# Mutating a minibinder against CheW

The target was the chemotaxis protein CheW from Sphingobium.

Target sequence: MNDSLFLFATVAGTDIAMPTHELEAVVRLGEIVPIARTAPQVRGLAALRSRVLTIIDVRTLVTGELTEMGTSPLAIVAEVEGHTYGLLIDTVSDICPVEGGILPVRGRVRAAWEPYADGMILYEERLHLAVSIPDFIRQPALAAAA

Starting binder: MRLSRDELERLERIFREMREELDDIQEGNIIVLKFKLTKEEYREMLKERKKLSKEYPDITIELEFHEDKKGRPYAFVIFTNN

Structure prediction before any mutation:
């Protein structure tokens, strides 16, 4: 049957989990070349083998801050609607099936994360915010509203 | 069962990609790669994993074989440098 594998990660102090449908890799990137006149979360372009990635800084999306990426930032490489992106994240802890399904959001979710939250996932006794890769890429409507 | 020339060339590219990540992986990092491959190609990857584990003893190499929503096979390769 269709698998329900989720990637477990952290960004900006938040534990998140996301389906892996669009995921192609999780790797460290080399140099990110800035692009002028783009949204703040669009940090630039990076090469990965024979592919060019548009780099989306998820930390900037949810905090509004531009932070240093370091020399070798960690990224989720994904293909969405024919284009390849690198989503910057802080850490990855696992890829595995979700056995309890996605729970409704209960309690407080940080306001900055509310546009992305699909639910909650309990993994290793910690709640993770369920999010999806395409939402970070399609956020222009949310960024324009800010 | 024999792999075609195209399949062998593809596996060589996959194994090269894996080695590039293994050479560059830093302590405390996890690297994930996804490859579309047949069951026969996966068997070859299992053999390569054994060889790579000897060459990179500080790195845990995990393989997971899966099918997507349309039944197409793929594998995740997970490198953990403890």
């Amino acid at each position: 049957m269709n698998d329900s594998l989720f990637l477990f990660a952290t960004v900006a102090g938040t534990d998140i989990a996301m389906p892996t449908h669009e995921l192609e890799a999780v790797v460290r990137l080399g140099e990110i070349v800035p692009i002028a006149r783009t949204a703040p979360q669009v940090r630039g372009l990076a090469a990965l083998r024979s592919r060019v990635l548009t780099i989306i800084d998820v930390r900037t999306l949810v905090t509004g801050e531009l932070t240093e990426m370091g020399t070798s930032p960690l990224a989720i490489v994904a293909e969405v609607e024919g284009h390849t992106y690198g989503l910057l994240i802080d850490t990855v802890s696992d890829i595995c099936p979700v056995e309890g399904g996605i729970l409704p959001v209960r309690g407080r979710v940080r306001a900055a994360w509310e546009p992305y939250a699909d639910g909650m996932i309990l993994y290793e006794e910690r709640l993770h915010l369920a999010v999806s890769i395409p939402d970070f890429i399609r956020q222009p409507a949310l960024a324009a509203a800010a | 069962m024999r792999l075609s020339r195209d399949e062998l060339e593809r596996l060589e590219r996959i194994f090269r990609e894996m080695r590039e990540e293994l050479d560059d992986i830093q302590e405390g990092n996890i690297i994930v790669l996804k490859f579309k491959l047949t069951k026969e190609e996966y068997r070859e990857m299992l053999k390569e994993r054994k060889k790579l584990s000897k060459e990179y003893p500080d790195i845990t190499i995990e393989l997971e074989f899966h099918e997507d929503k349309k039944g197409r096979p793929y594998a995740f390769v997970i490198f953990t440098n403890n």

Every structure and binding outcome here was computed, and none was measured.

## Round 1: Ile31 to Glu, Lys69 to Leu

Ile31, on the binder's first strand, rested against the target's Val27, while Lys69, in a loop, grazed its Asn2 and His21. Given these mutations, the variant was expected to bind far more weakly than the parent sequence, which was kept.

No reliable binding pose emerged. A charge beside the nonpolar valine may have been costly, though neither mutation was tested alone.

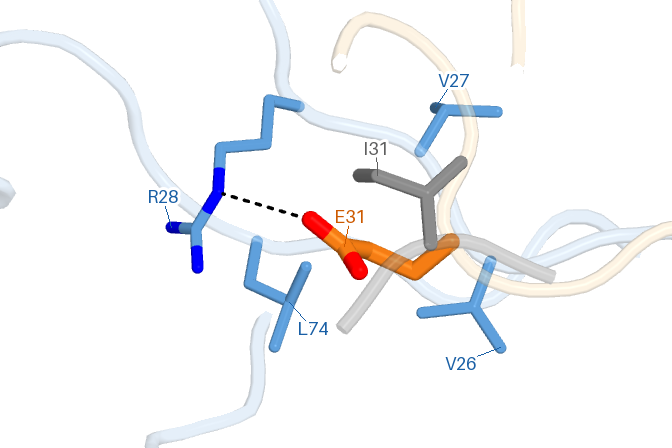
Ile31 (gray) to Glu (orange), with target residues Val26, Val27, Arg28 and Leu74 in blue. In every panel, a dashed line is a polar contact in that particular model; the discussion ignores those that don't recur across predictions.

## Round 2: Asp24 to Arg, Val32 to Ala

Asp24, on the binder's first helix, had no lasting target contact. Val32, on the first strand, paired backbones with CheW's Val26 and packed against Val26 and Ile95. The mutations made predicted binding stronger, and this variant became the parent sequence.

Arg24 hydrogen-bonded to the backbone of the target's Arg28, plausibly thanks to its longer reach. Ala32 gave up Ile95 but kept both Val26 interactions. Either change could have driven the gain.

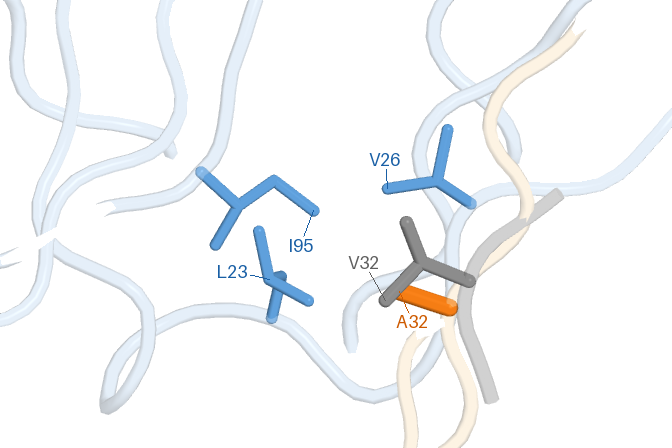
Val32 to Ala, with target residues Leu23, Val26 and Ile95.

## Round 3: Ile30 to Gln, Tyr74 to Pro

The binder's first-strand Ile30 lay against CheW's Val92, Ser93 and Ile95, and third-strand Tyr74 brushed CheW's Asn2 and His21. Modelled affinity turned out much lower, and the pair was dropped.

The binder could not be placed with confidence. Proline lacks a backbone hydrogen-bond donor and may have disrupted the strand, while glutamine probably suited the largely nonpolar patch poorly.

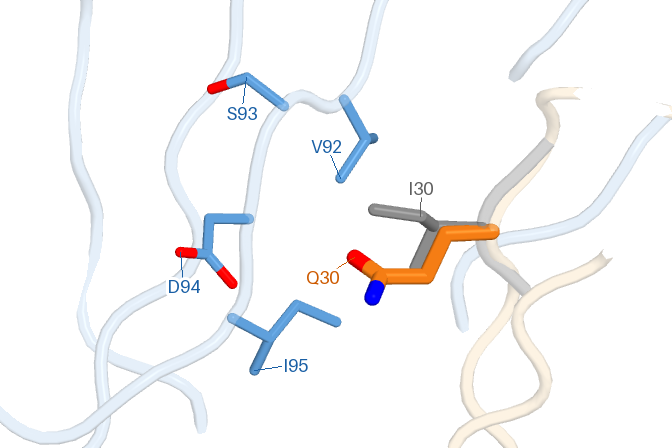
Ile30 to Gln, overlaid on the parent's pose, with target residues Val92 through Ile95.

## Round 4: Glu20 to Lys, Ile31 to Met, His66 to Gln

On the binder's first helix, Glu20 formed a salt bridge with CheW's Arg49. Ile31 touched the target's Val27, and second-strand His66 its Asn2 and Leu5. The affinity prediction was a steep decline from the parent sequence, which stayed.

Lys20 lost the bridge, Met31 still reached Val27, and Gln66 only skimmed Leu5. Placing a positive charge near arginine was one likely cost.

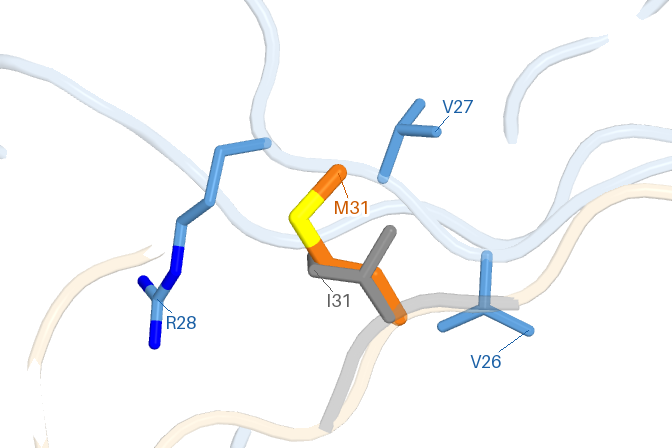
Ile31 to Met, with target residues Val26, Val27 and Arg28.

## Round 5: Leu33 to Trp

Leu33, on the binder's first strand, made glancing contact with CheW's Glu24, Ala25 and Val27. Against the target, this mutation was a large predicted regression and was discarded.

Trp33 settled against Ala25, but the binder's Arg24 lost its hydrogen bond. The bulky ring may have shifted how the binder sat.

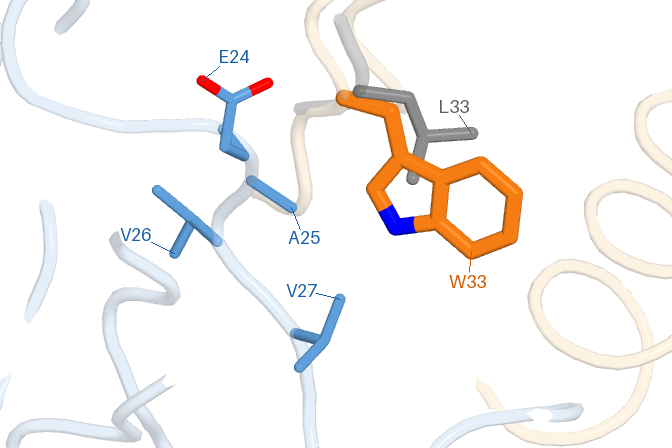
Leu33 to Trp, with target residues Glu24 through Val27.

## Round 6: His66 to Arg

The binder's His66 leaned on Asn2 and Leu5 near CheW's amino terminus. Given arginine there, the variant was expected to surpass the parent sequence in binding, and it was carried forward.

Arg66 held only Leu5, and some packing disappeared elsewhere. The gain belonged to this mutation, but the contacts did not explain it.

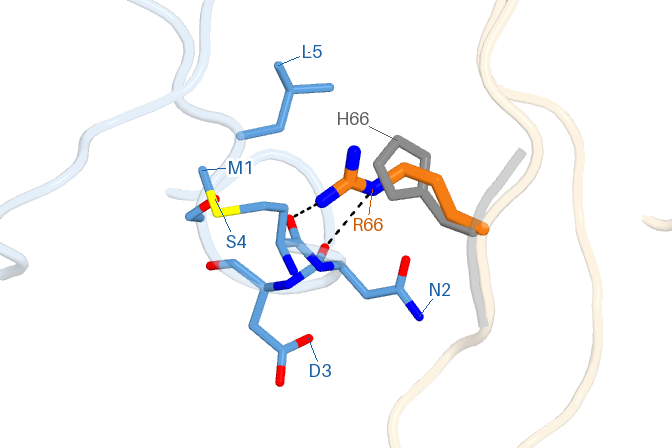
His66 to Arg, with target residues Met1 through Leu5.

## Round 7: Leu33 to Tyr, Glu67 to Arg

The binder's Leu33 still just reached CheW's Glu24, Ala25 and Val27, and second-strand Glu67 had no regular partner. The mutations made predicted binding weaker and were not kept.

Tyr33 pressed against the target's Val27 and Arg49, while Arg67 stayed free. Arg24 again lost its hydrogen bond, and the binder's Phe76 left CheW's Ile95. As with tryptophan, an aromatic ring seemed to gain local contact at its neighbours' expense.

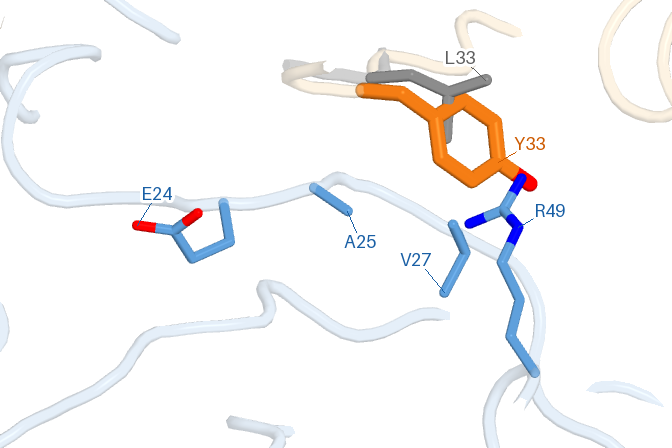
Leu33 to Tyr, with target residues Glu24, Ala25, Val27 and Arg49.

## Round 8: Ile30 to Leu, Leu33 to Ile, Glu67 to Asp, Phe76 to Pro

Phe76, on the binder's third strand, covered CheW's Leu5, Thr20, Leu23 and Ile95. Ile30 met the target's Val92 and Ile95, Leu33 touched lightly, and Glu67 was unengaged. Computed affinity turned out far lower, leaving the parent sequence unchanged.

There was no trustworthy pose to inspect. Proline in a strand was the main suspect, since the other changes were conservative.

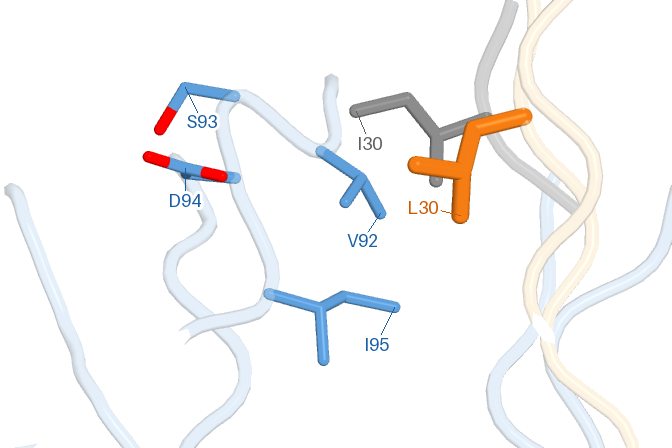
Ile30 to Leu, overlaid on the parent's pose, with target residues Val92 through Ile95.

## Round 9: Asn29 to Trp, Ile30 to Met, Glu62 to Lys, Lys69 to Asp

On the binder's first strand, Asn29 hydrogen-bonded to CheW's Arg28, and Ile30 touched its Val92 and Ile95. Second-strand Glu62 had no stable contact, and Lys69 grazed the target's His21. The affinity prediction was an improvement, and all four mutations joined the parent sequence.

Trp29 lay against CheW's Arg28 and Ser72, Met30 added Asp94, Lys62 hydrogen-bonded to the Ile95 backbone, and Asp69 packed against His21. Aromatic rings pair well with arginine, and lysine may have suited the nearby acidic Asp94, but no mutation could be credited alone.

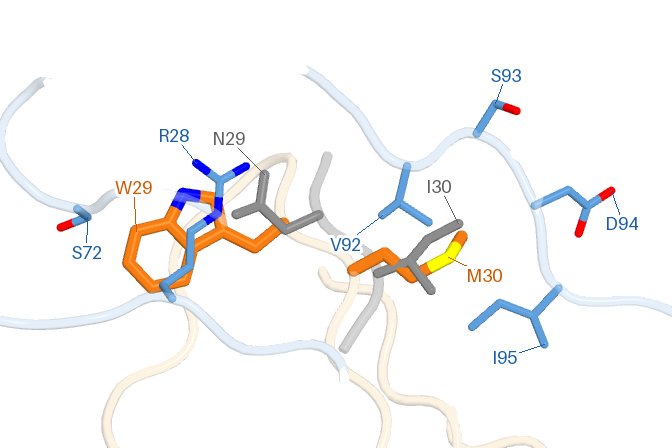
Ile30 to Met and Asn29 to Trp, with target residues Arg28, Ser72 and Val92 through Ile95.

## Round 10: Glu20 to His, Ala32 to Ile, Lys62 to Leu, Asp68 to Leu

The binder's Glu20 bridged to CheW's Arg49, Ala32 paired with its Val26, Lys62 bonded to its Ile95 backbone, and second-strand Asp68 brushed its His21. This set was a severe regression in predicted binding and was rejected.

The model found no convincing complex. Removing two polar anchors could explain that, perhaps with crowding from Ile32, although the similar valine had fitted earlier.

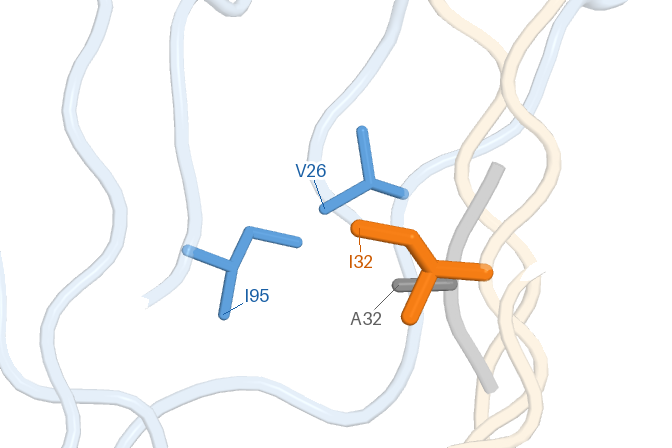
Ala32 to Ile, overlaid on the parent's pose, with target residues Val26 and Ile95.

## Round 11: Ile14 to Leu, Glu20 to Arg, Trp29 to Glu

Ile14, on the binder's first helix, had no consistent target contact. Glu20 paired with CheW's Arg49, and Trp29 covered its Arg28 and Ser72. Given these mutations, binding was expected to fall far short of the parent sequence, which remained.

Glu29 formed a salt bridge with Arg28 but lost Ser72, Arg20 hardly met Arg49, and the binder's Lys62 and Tyr74 lost hydrogen bonds. The new bridge apparently could not repay those losses.

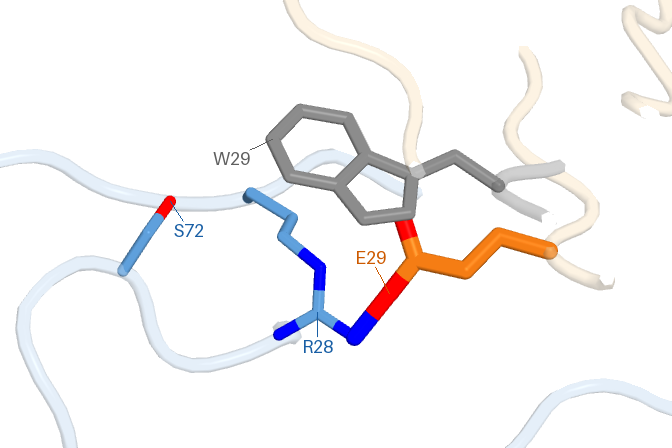
Trp29 to Glu, with target residues Arg28 and Ser72.

## Round 12: Met30 to Leu, Leu33 to His, Asp69 to Lys, Ile78 to Leu

The binder's Met30 spanned CheW's Val92, Asp94 and Ile95, and Leu33 made only faint contacts. Asp69 touched the target's His21, and third-strand Ile78 its Ile95. The mutations made modelled binding much weaker and were dropped.

Leu30 retained only Val92, His33 met CheW's Ala25, Lys69 kept His21, and Leu78 added Asp94. The binder's Glu17, Arg24 and Ile31 all lost contacts, suggesting that a ring at position 33 had again disturbed the fit.

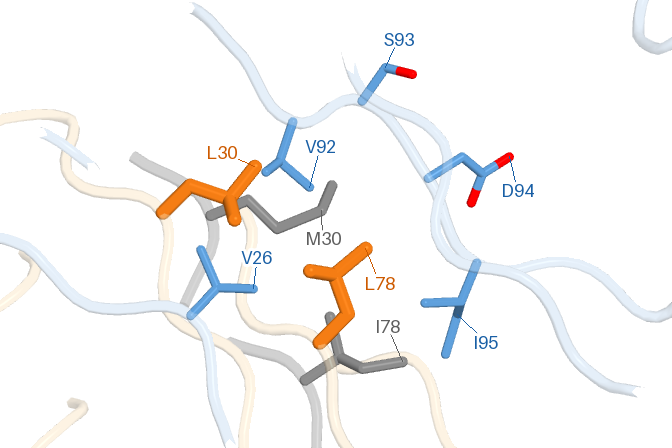
Met30 to Leu and Ile78 to Leu, with target residues Val26 and Val92 through Ile95.

## Round 13: Glu64 to Tyr, Phe76 to Ile, Thr80 to Ile

The binder's second-strand Glu64 touched CheW's Leu5, and Phe76 covered its Leu5, Thr20, Leu23 and Ile95. Third-strand Thr80 had no lasting contact. Predicted affinity turned out higher, making this the parent sequence.

Tyr64 reached both Leu5 and Pro97 on the target, Ile76 kept Leu5 and Thr20, and Ile80 stayed unengaged. Lys62 gained a salt bridge with CheW's Asp94. Tyrosine plausibly suited the nonpolar patch better than glutamate, though its effect was not isolated.

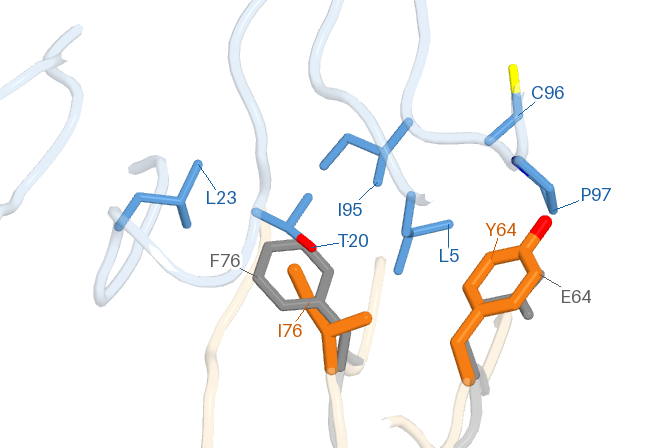
Phe76 to Ile and Glu64 to Tyr, with target residues Leu5, Thr20, Leu23, Ile95 and Pro97.

## Round 14: Arg24 to Tyr, Trp29 to Gln

Both binder residues engaged CheW's Arg28: Arg24 bonded to its backbone, while Trp29 lay against it and Ser72. The affinity prediction was a sharp decline, so the parent sequence stood.

Tyr24 found no steady partner, and Gln29 kept Arg28 but lost Ser72. A looser hold around Arg28 was the likely cause.

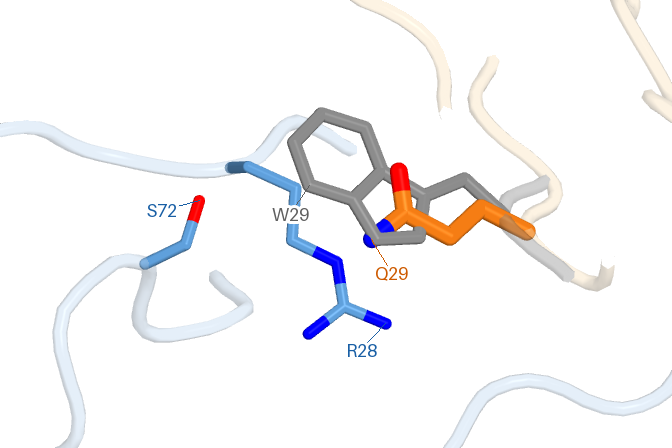
Trp29 to Gln, with target residues Arg28 and Ser72.

## Round 15: Glu21 to Leu, Arg24 to Met, Lys34 to Val

On the binder's first helix, Glu21 bridged to CheW's Arg49 and Arg24 bonded to its Arg28. First-strand Lys34 held the target's Glu24 through backbone pairing, packing and a salt bridge, and hydrogen-bonded to the His21 and Leu23 backbones. The trio was a regression in predicted binding and was set aside.

Leu21 and Met24 lost touch with CheW. Val34 packed against Leu23 and Glu24 and preserved the backbone pairing, which may have cushioned the loss of polar side-chain bonds.

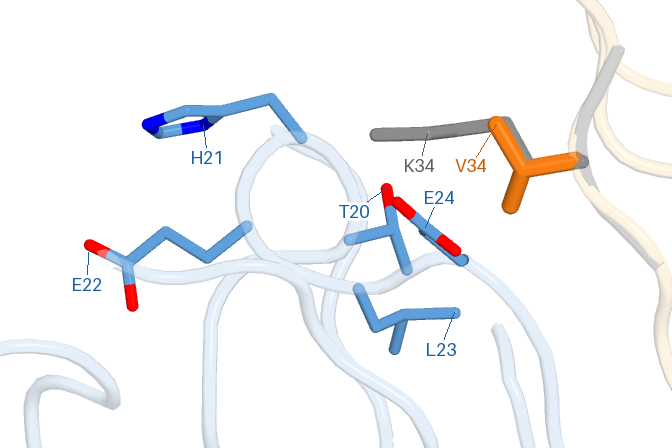
Lys34 to Val, with target residues Thr20 through Glu24.

## Round 16: Lys34 to Glu, Arg66 to His

The binder's Lys34 engaged CheW's His21, Leu23 and Glu24, and Arg66 rested on its Leu5. Given these mutations, the variant was expected to bind far less well than the parent sequence and was discarded.

No dependable pose remained. Glu34 probably repelled the target's Glu24, and its side chain could not donate lysine's hydrogen bonds. His66 also undid an earlier gain.

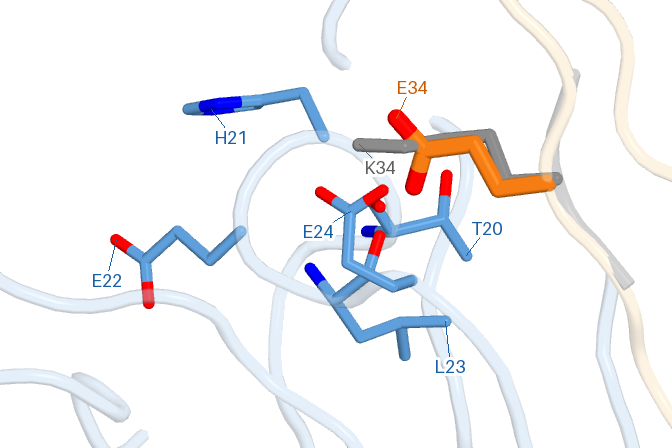
Lys34 to Glu, overlaid on the parent's pose, with target residues Thr20 through Glu24.

## What CheW wants from a binder

The best design came from round 13, included the mutations of rounds 2, 6 and 9, and was predicted to bind far better than the starting binder.

Final binder: MRLSRDELERLERIFREMREELDRIQEGWMIALKFKLTKEEYREMLKERKKLSKEYPDITIKLYFREDDKGRPYAIVIFINN

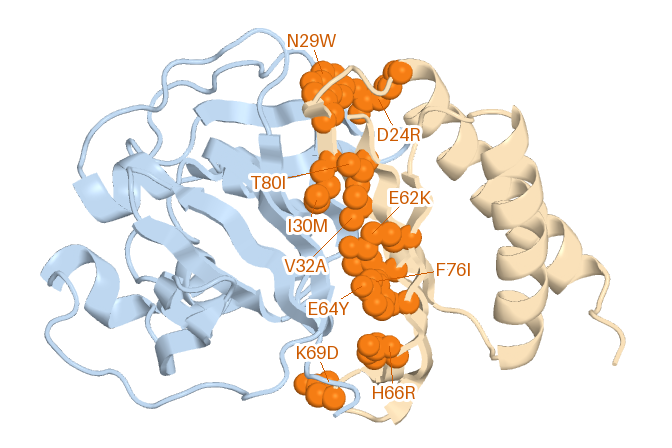
The final complex, with CheW pale blue, the binder pale orange and side chains that differ from the start as orange spheres.

The predictions favored a binder strand paired with CheW's Glu24 and Val26, carrying nonpolar Ile31, small Ala32 and positive Lys34. Aromatic Trp29 and the long hydrogen-bond donor Arg24 held the target's Arg28, while the binder's acidic Glu17 and Glu21 met its Arg49.

Nonpolar packing came from the binder's Met30, Tyr64, Ile76 and Ile78, around CheW's Leu5, Val92, Ile95 and Pro97. Lys62 complemented the target's Asp94, and arginine was preferred to histidine at binder position 66. That last change was the only gain isolated, so the other preferences are less certain.

The predictions argued against rings at binder position 33, proline in the strands, positive charge at 20, negative charge at 31 or 34, and giving up Arg24 or Trp29. Of these, only tryptophan at 33 was tested alone.